# Recognition of TatB by a helical minibinder

The target was the bacterial preprotein translocase subunit TatB, possibly a single domain of it: MVTIDARGLSCPIPVLKTKQAVKNKEKDLEIISDNNASMENILKYLRAEGYNFAVTEVEDDYIIKAKG

The starting design was a 94-residue minibinder: SRPLQRALDRHIRAGAELVPRVDPRLVGPFERAARDAARHDPNLRRFARTATVEDVAYAATVMGLSAIARQLPPDLARQIGRVKDTLPDRHILQ

Structure prediction before any mutation:
Amino acid sequence: MVTIDARGLSCPIPVLKTKQAVKNKEKDLEIISDNNASMENILKYLRAEGYNFAVTEVEDDYIIKAKG
Amino acid sequence: SRPLQRALDRHIRAGAELVPRVDPRLVGPFERAARDAARHDPNLRRFARTATVEDVAYAATVMGLSAIARQLPPDLARQIGRVKDTLPDRHILQ
């Protein structure tokens, strides 16, 4: 499992870091996002790549768990 | 680097074709902000250590659009948001 902490990162770095992990064939991802817009862009990318995902809110963060 | 510069020129040109739909006076500020991000944004510089030049150029271009949007009233900032959505992002989805 690979954990990507995308908190404090401006669009589009969070989705591009997710793309790096996907292109490295990582099948089990956790992405931490601190805003809705970044979270939604990451989900759009993951959906396009055929990953299944679940989102949990923890305090002010979104925790995205994805399996490809 | 020359590959990054070529990618920046291409991505910035794509944005510069769309920005005038909002306000043609924003083209210069947009280009300057995008190039400034590529040179100076600390998070983008760290990302660039492992990223492709295409991803870095795309990110810098989006950051340039974000920078000018922050200076605009809400209606115009939303139009810049639509420019971001229209940029060629096939490298993300492919």

The target site ran from a loop (G8 to P12) onto a helix bearing hydrophobic I13, V15 and L16 beside polar K17, K19 and Q20. A neighboring helical stretch presented N41, K44, Y45 and A48. The binder met this surface with helices 3, 4 and 5.

All structures and binding outcomes here were computed, not measured. Each trial mutated the binder and was compared with the parent sequence, the best design up to that point.

## Helices 3 and 5 along the target helices

Trial 1 introduced G28E + I92L. Binder G28 had no steady target contact, while I92 rested against target V15, L16 and Y45. For this variant, the predicted strength of binding grew, and it became the parent sequence. E28 stayed off the target and L92 touched only V15, so the contacts did not explain the gain. Both new residues favor helices more than those they replaced, which may have helped.

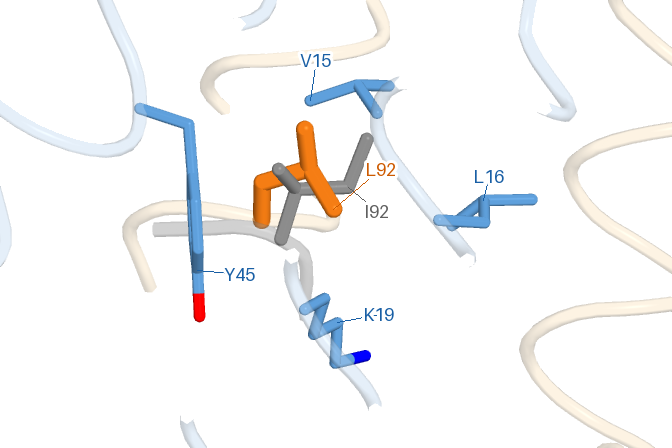
I92L near target V15, L16, K19 and Y45, with the old side chain gray, the new one orange and target residues blue. Only one of the repeated predictions is pictured each time, with dashes for its possible hydrogen bonds; some don't hold up in repeat predictions, and the text doesn't count them.

Trial 2 tested T50G + E54D. Binder T50 hydrogen-bonded to target Q20 through both backbone and side chain, whereas E54 made no lasting contact. With these mutations, the binder was predicted to bind far worse. G50 kept only the backbone bond, and D54 remained uninvolved. Flexible glycine may have loosened helix 3, although its effect could not be separated from that of E54D.

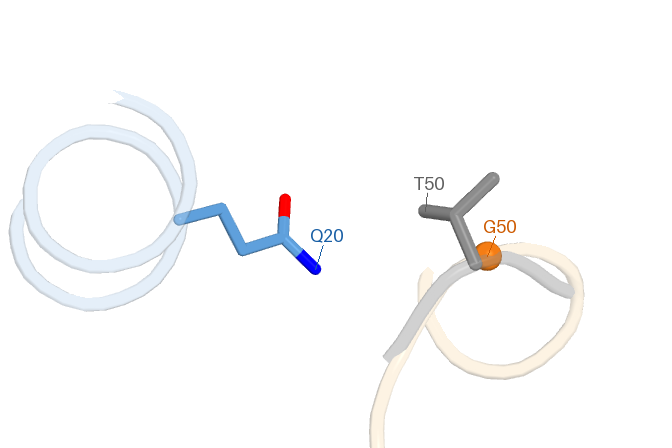
T50G beside target Q20.

Trial 3 combined L44I + L92Y. Binder L44 grazed target I13, and L92 lay against target V15. Predicted affinity was much lower than for the parent sequence. I44 still grazed I13, but Y92 left V15 and only brushed target Y45. Binder F47 and the T50 side chain lost target Q20, and binder D89 lost a salt bridge to target K44. The larger ring or the branched isoleucine may have unsettled the fit.

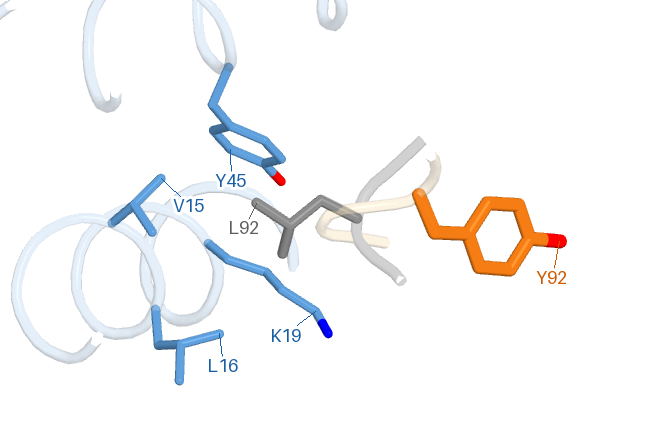
L92Y near target V15, L16, K19 and Y45.

Trial 4 made S66D + P88F, at binder positions with no steady hold on the target. The predicted strength of binding rose, and both mutations joined the parent sequence. F88 packed against target V15, N41 and K44, while D66 skimmed target C11. Binder N43 gained a hydrogen bond to the target G8 backbone, and binder L92 reached target K19. Phenylalanine probably covered unused surface, and removing proline may have steadied helix 5, but neither mutation was tested alone.

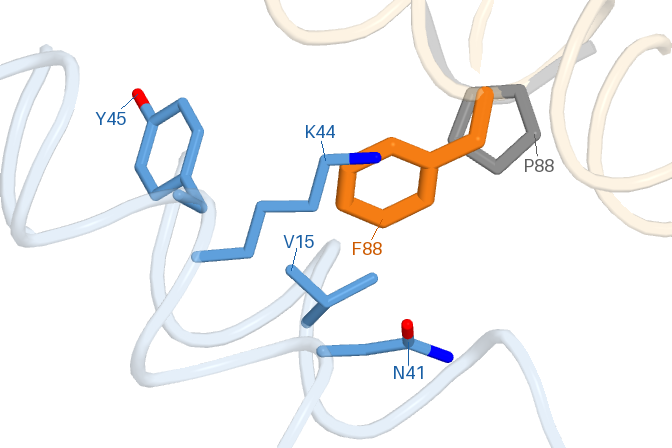
P88F near target V15, N41, K44 and Y45.

## The target loop and the adjoining helix

Trial 5 brought in Y58E + A59S. Binder Y58 covered target P12 and L16, and A59 also touched P12. The binder was expected to bind far worse. S59 stayed on P12, but E58 made no steady contact, and binder N43 lost its bond to target G8. A charged carboxylate was probably a poor substitute for a ring lying over proline and leucine.

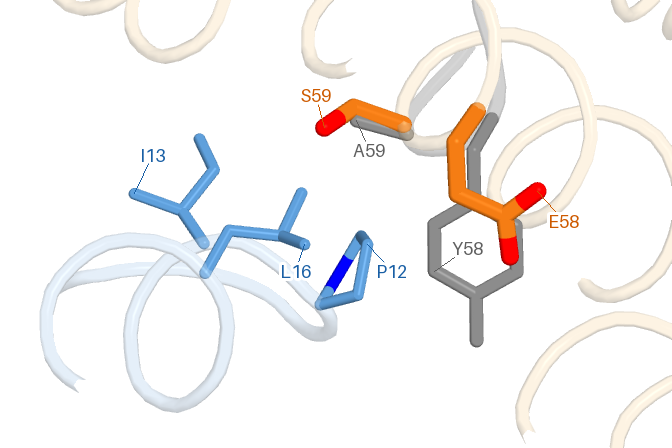
Y58E + A59S near target P12, I13 and L16.

Trial 6 paired F47L + A59V. Binder F47 spanned target I13, L16, K17 and Q20, while A59 sat on target P12. Modeled affinity was lower than the parent's. L47 reached only I13, although V59 added I13 and L16 to P12. Binder N43 let go of the target loop, and T50 lost its backbone bond to Q20. Leucine may have been too small to seat helix 3, or valine may have crowded it.

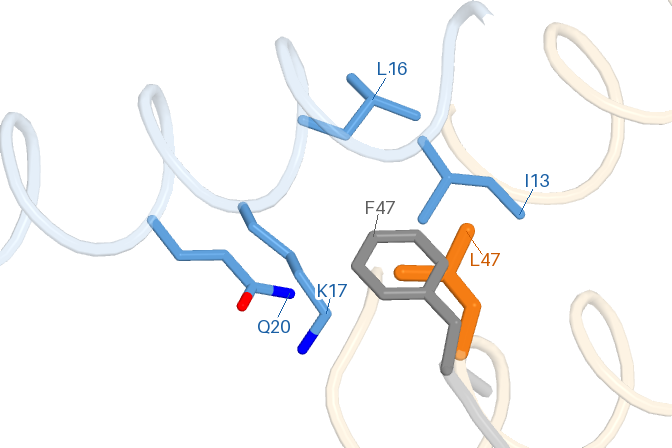
F47L near target I13, L16, K17 and Q20.

Trial 7 examined N43Q + E54D. Binder N43 bonded to the target G8 backbone and leaned on L9, while E54 had no steady partner. The predicted strength of binding held about level, and the parent sequence was kept. Q43 preserved those contacts and added hydrogen bonds to the backbone and side chain of target S10. Such bonds may merely have replaced bonds to water. D54 again made no contact, and its apparent tolerance pointed toward T50G in trial 2.

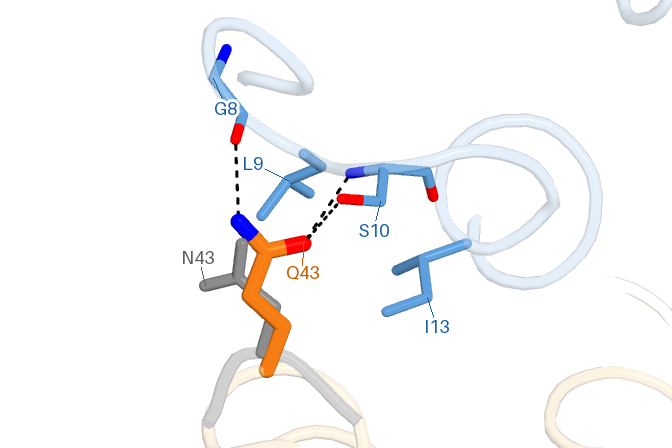
N43Q near target G8, L9, S10 and I13.

## The surface between target Q20 and Y45

Trial 8 introduced T50S + L92I. In the current parent, binder T50 held target Q20 through its backbone alone, and L92 touched target L16, K19 and Y45. The binder was predicted to bind about equally well, so neither mutation was retained. S50 kept the backbone bond, which required no particular side chain. I92 exchanged K19 for V15, apparently an even trade.

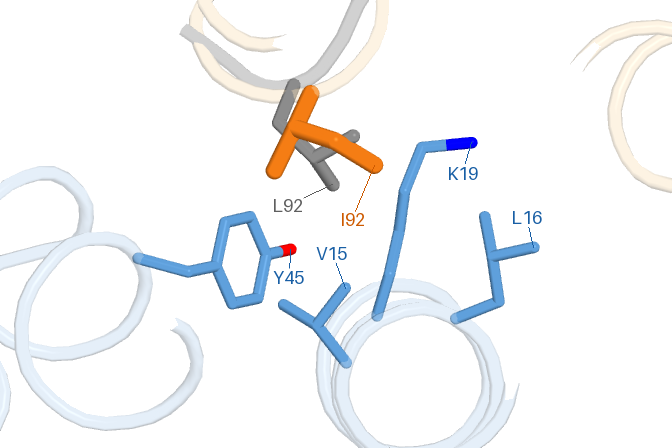
L92I near target V15, L16, K19 and Y45.

Trial 9 tested F88M + L92Q. Binder F88 lay on target V15, N41 and K44, and L92 on target L16, K19 and Y45. Computed affinity was similar to that of the parent, which stayed in place. M88 kept only N41, Q92 just brushed Y45, and the salt bridge from binder D89 disappeared. However, binder L93 moved onto target V15, L16 and K19, plausibly compensating by covering the vacated patch.

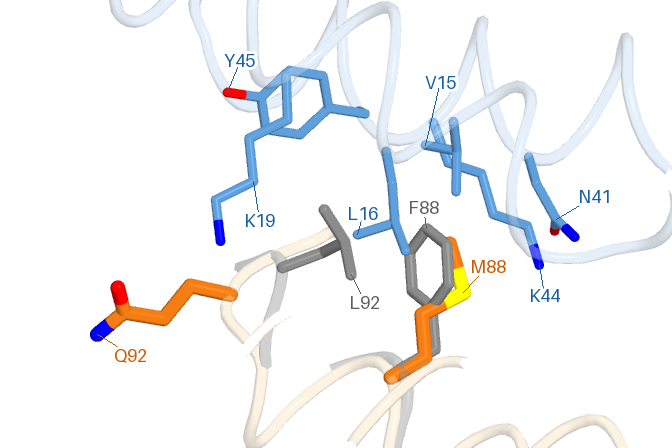
F88M + L92Q near target V15, L16, K19, N41, K44 and Y45.

Trial 10 combined F47I + L93H. Binder F47 stretched across target I13, L16, K17 and Q20, and L93 touched target K44. The predicted strength of binding shrank. I47 retained I13 and L16, while H93 shifted to target A48. Binder N43 again left the loop, and T50 lost its bond to Q20. The resemblance to trial 6 suggested that hydrophobicity at position 47 was insufficient without the ring's reach.

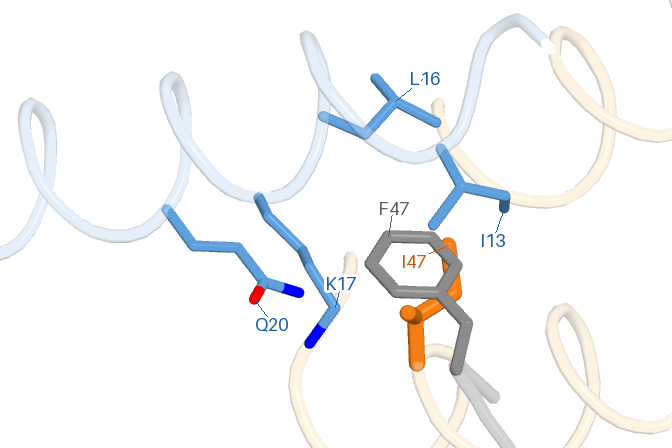
F47I near target I13, L16, K17 and Q20.

Trial 11 made A59K + F88Y. Binder A59 sat against target P12, and F88 against target V15, N41 and K44. The binder was predicted to bind far worse. K59 hydrogen-bonded to target S10 and the C11 backbone and packed along C11 to I13. Y88 kept the old packing and bonded to the backbones of target N41 and Y45. Yet binder N43 lost the loop, and F47 lost target K17. Burying a long, charged lysine may have cost more than the new bonds returned.

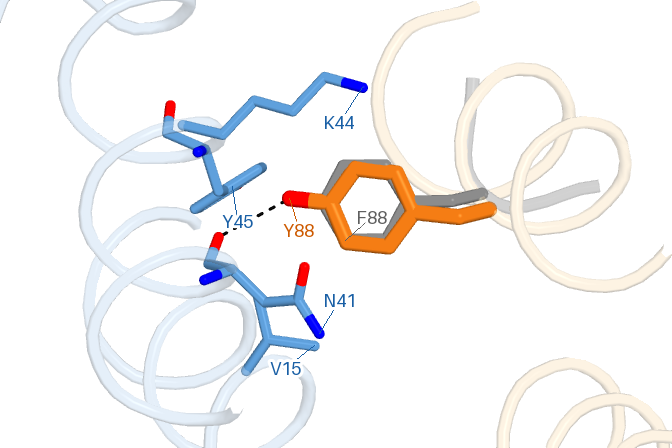
F88Y near target V15, N41, K44 and Y45.

Trial 12 paired F47N + L93Q, replacing the binder's ring over target I13, L16, K17 and Q20 and its leucine on target K44. Predicted affinity fell far below the parent's. N47 touched I13 and hydrogen-bonded to K17. Q93 packed on target K44 and A48 and bonded to the K44 backbone, while binder N43 lost the loop. The added polar bonds probably could not replace the lost nonpolar cover.

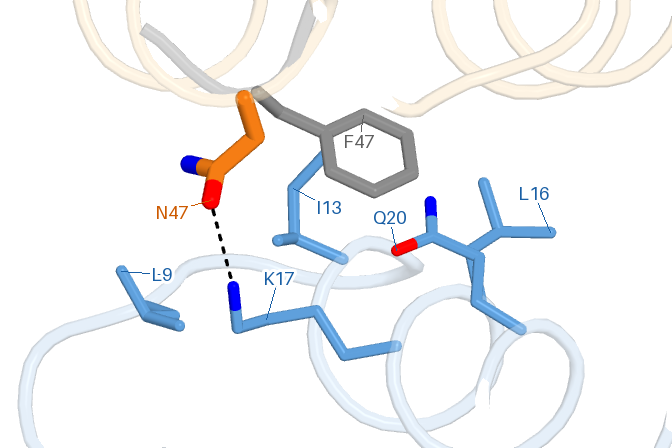
F47N near target L9, I13, L16, K17 and Q20.

## Helix 5 and the loop-facing side of helix 3

Trial 13 examined N43M + L92W. Binder N43 engaged target G8 and L9, and L92 met target L16, K19 and Y45. The predicted strength of binding dropped sharply. M43 gave up the hydrogen bond but packed on target L9, S10 and I13, while W92 added target V15 to leucine's contacts. The contacts offered no clear explanation, though the tyrosine result in trial 3 suggested that large rings fitted poorly at position 92.

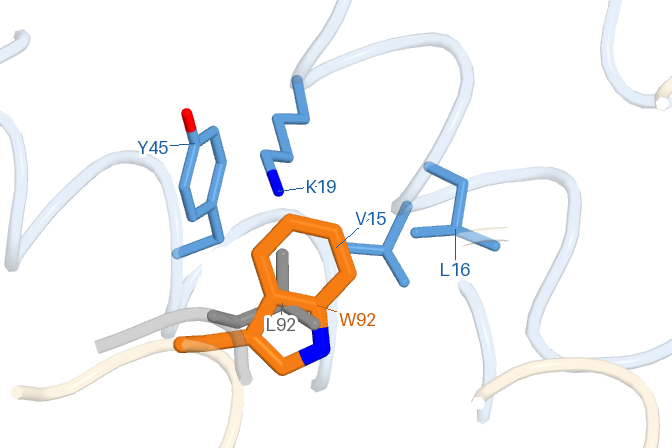
L92W near target V15, L16, K19 and Y45.

Trial 14 introduced F47A + F88H, replacing the binder's phenylalanines over target I13, L16, K17 and Q20 and over target V15, N41 and K44. The binder was expected to bind worse. A47 touched only I13, and H88 lost V15. Binder N43 lost its bond to target G8, and L92 slipped from target K19. Reduced hydrophobic cover at either position could have contributed.

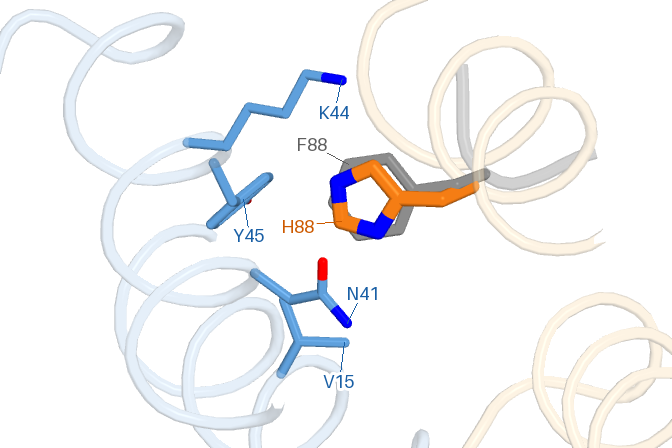
F88H near target V15, N41, K44 and Y45.

Trial 15 tested D89F + L92I. Binder D89 formed a salt bridge with target K44, and L92 packed on target L16, K19 and Y45. Modeled affinity was similar, leaving the parent sequence unchanged. F89 found no steady partner, and I92 touched V15 and Y45. The salt bridge seemed to contribute little, as is common for ion pairs exposed to water.

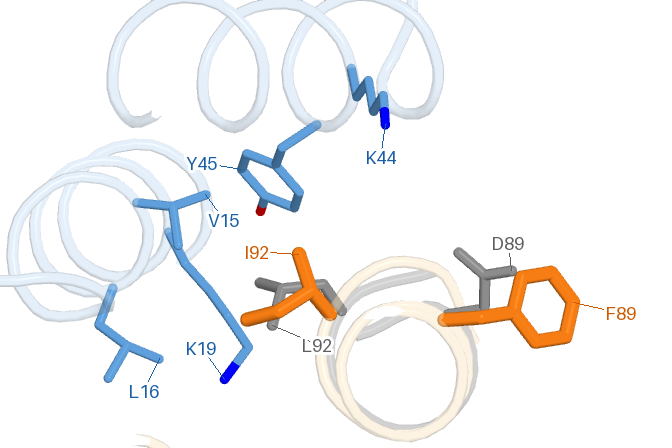
D89F + L92I near target V15, L16, K19, K44 and Y45.

Trial 16 combined F88I + L93P. Binder F88 contacted target V15, N41 and K44, and L93 also lay on K44. The predicted strength of binding declined. I88 kept only N41, P93 touched target Y45, and the binder's N43 and L92 lost target G8 and K19 respectively. Methionine at 88 had also kept only N41, so proline may have mattered by preventing the compensation that L93 appeared to provide then.

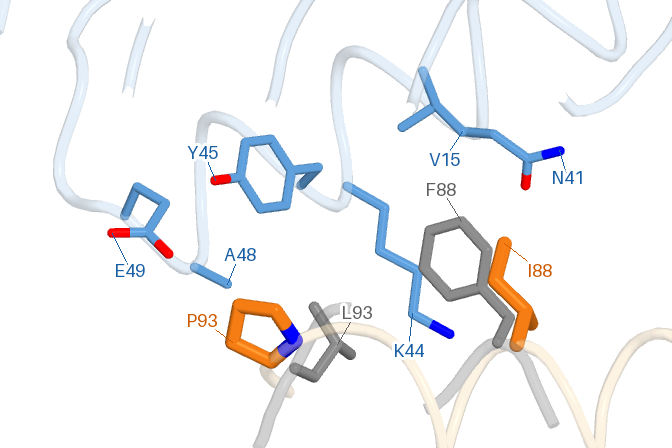
F88I + L93P near target V15, N41, K44, Y45, A48 and E49.

Trial 17 made D89N + L92V, altering the binder's salt bridge to target K44 and its packing on target L16, K19 and Y45. The binder was predicted to bind about equally well, and the parent was kept. N89 made no lasting contact, and V92 touched only Y45. Again the charge seemed dispensable, and position 92 appeared to accept a smaller side chain.

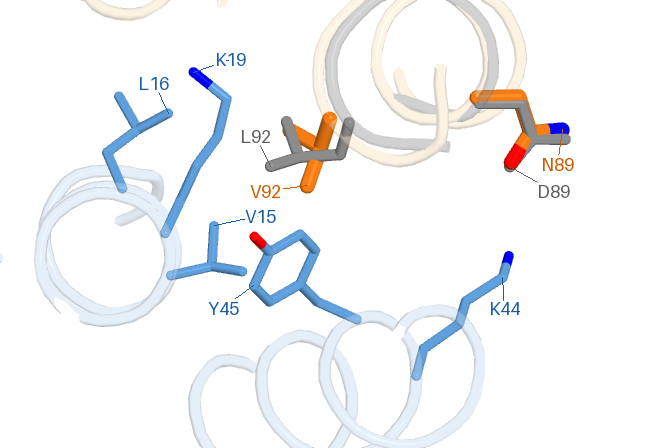
D89N + L92V near target V15, L16, K19, K44 and Y45.

Trial 18 paired N43L + T50I. Binder N43 bonded to target G8 and touched L9, while the T50 backbone bonded to target Q20. Computed affinity matched the parent's closely, and neither mutation was adopted. L43 kept L9 without the hydrogen bond, and I50 kept the backbone bond. The loss of the G8 bond in earlier trials may therefore have signaled a shifted helix more than it caused the declines.

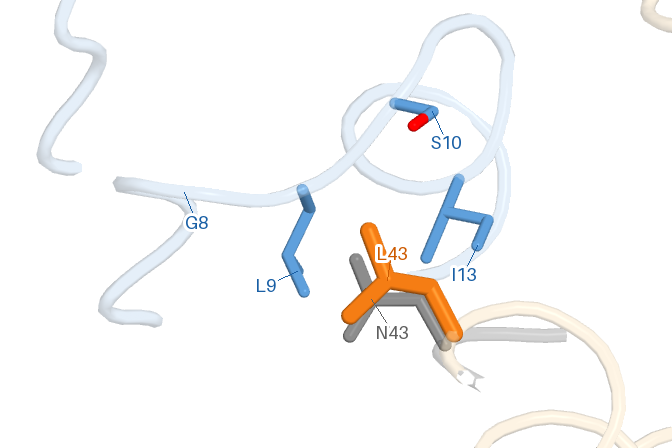
N43L near target G8, L9, S10 and I13.

## What the TatB surface favored

The best design came from trial 4 and carried G28E + S66D + P88F + I92L. It was predicted to bind far better than the starting design, with a confidently modeled interface.

Its sequence was: SRPLQRALDRHIRAGAELVPRVDPRLVEPFERAARDAARHDPNLRRFARTATVEDVAYAATVMGLDAIARQLPPDLARQIGRVKDTLFDRHLLQ

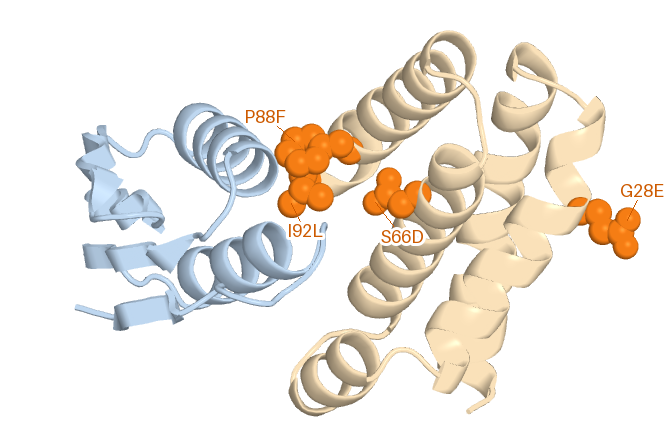
The final complex, with the target pale blue, the binder pale orange and side chains that differ from the start as orange spheres.

The predictions favored broad nonpolar cover of the target from C11 to L16, although paired mutations left individual contributions uncertain. Binder F47 spanned target I13, L16, K17 and Q20, and every variant replacing it fared worse. Binder Y58 covered target P12 and L16 beside a small A59, with V62 on target C11 and P12 and M63 on I13. Binder D55, never varied, paired with target K19.

On helix 5, the predictions favored phenylalanine at 88 against target V15, N41 and K44, with methionine tolerated alongside Q92. They also favored a modest side chain such as leucine, isoleucine or valine at 92, and leucine at 93. Binder position 43 accepted asparagine, glutamine or leucine, position 50 accepted threonine, serine or isoleucine, and position 89 needed no charge.

The predictions argued against smaller or polar residues at 47, charges at 58 or 59, glycine at 50, large rings at 92 and proline at 93. Extra hydrogen bonds brought no predicted gain, especially when packing elsewhere was lost.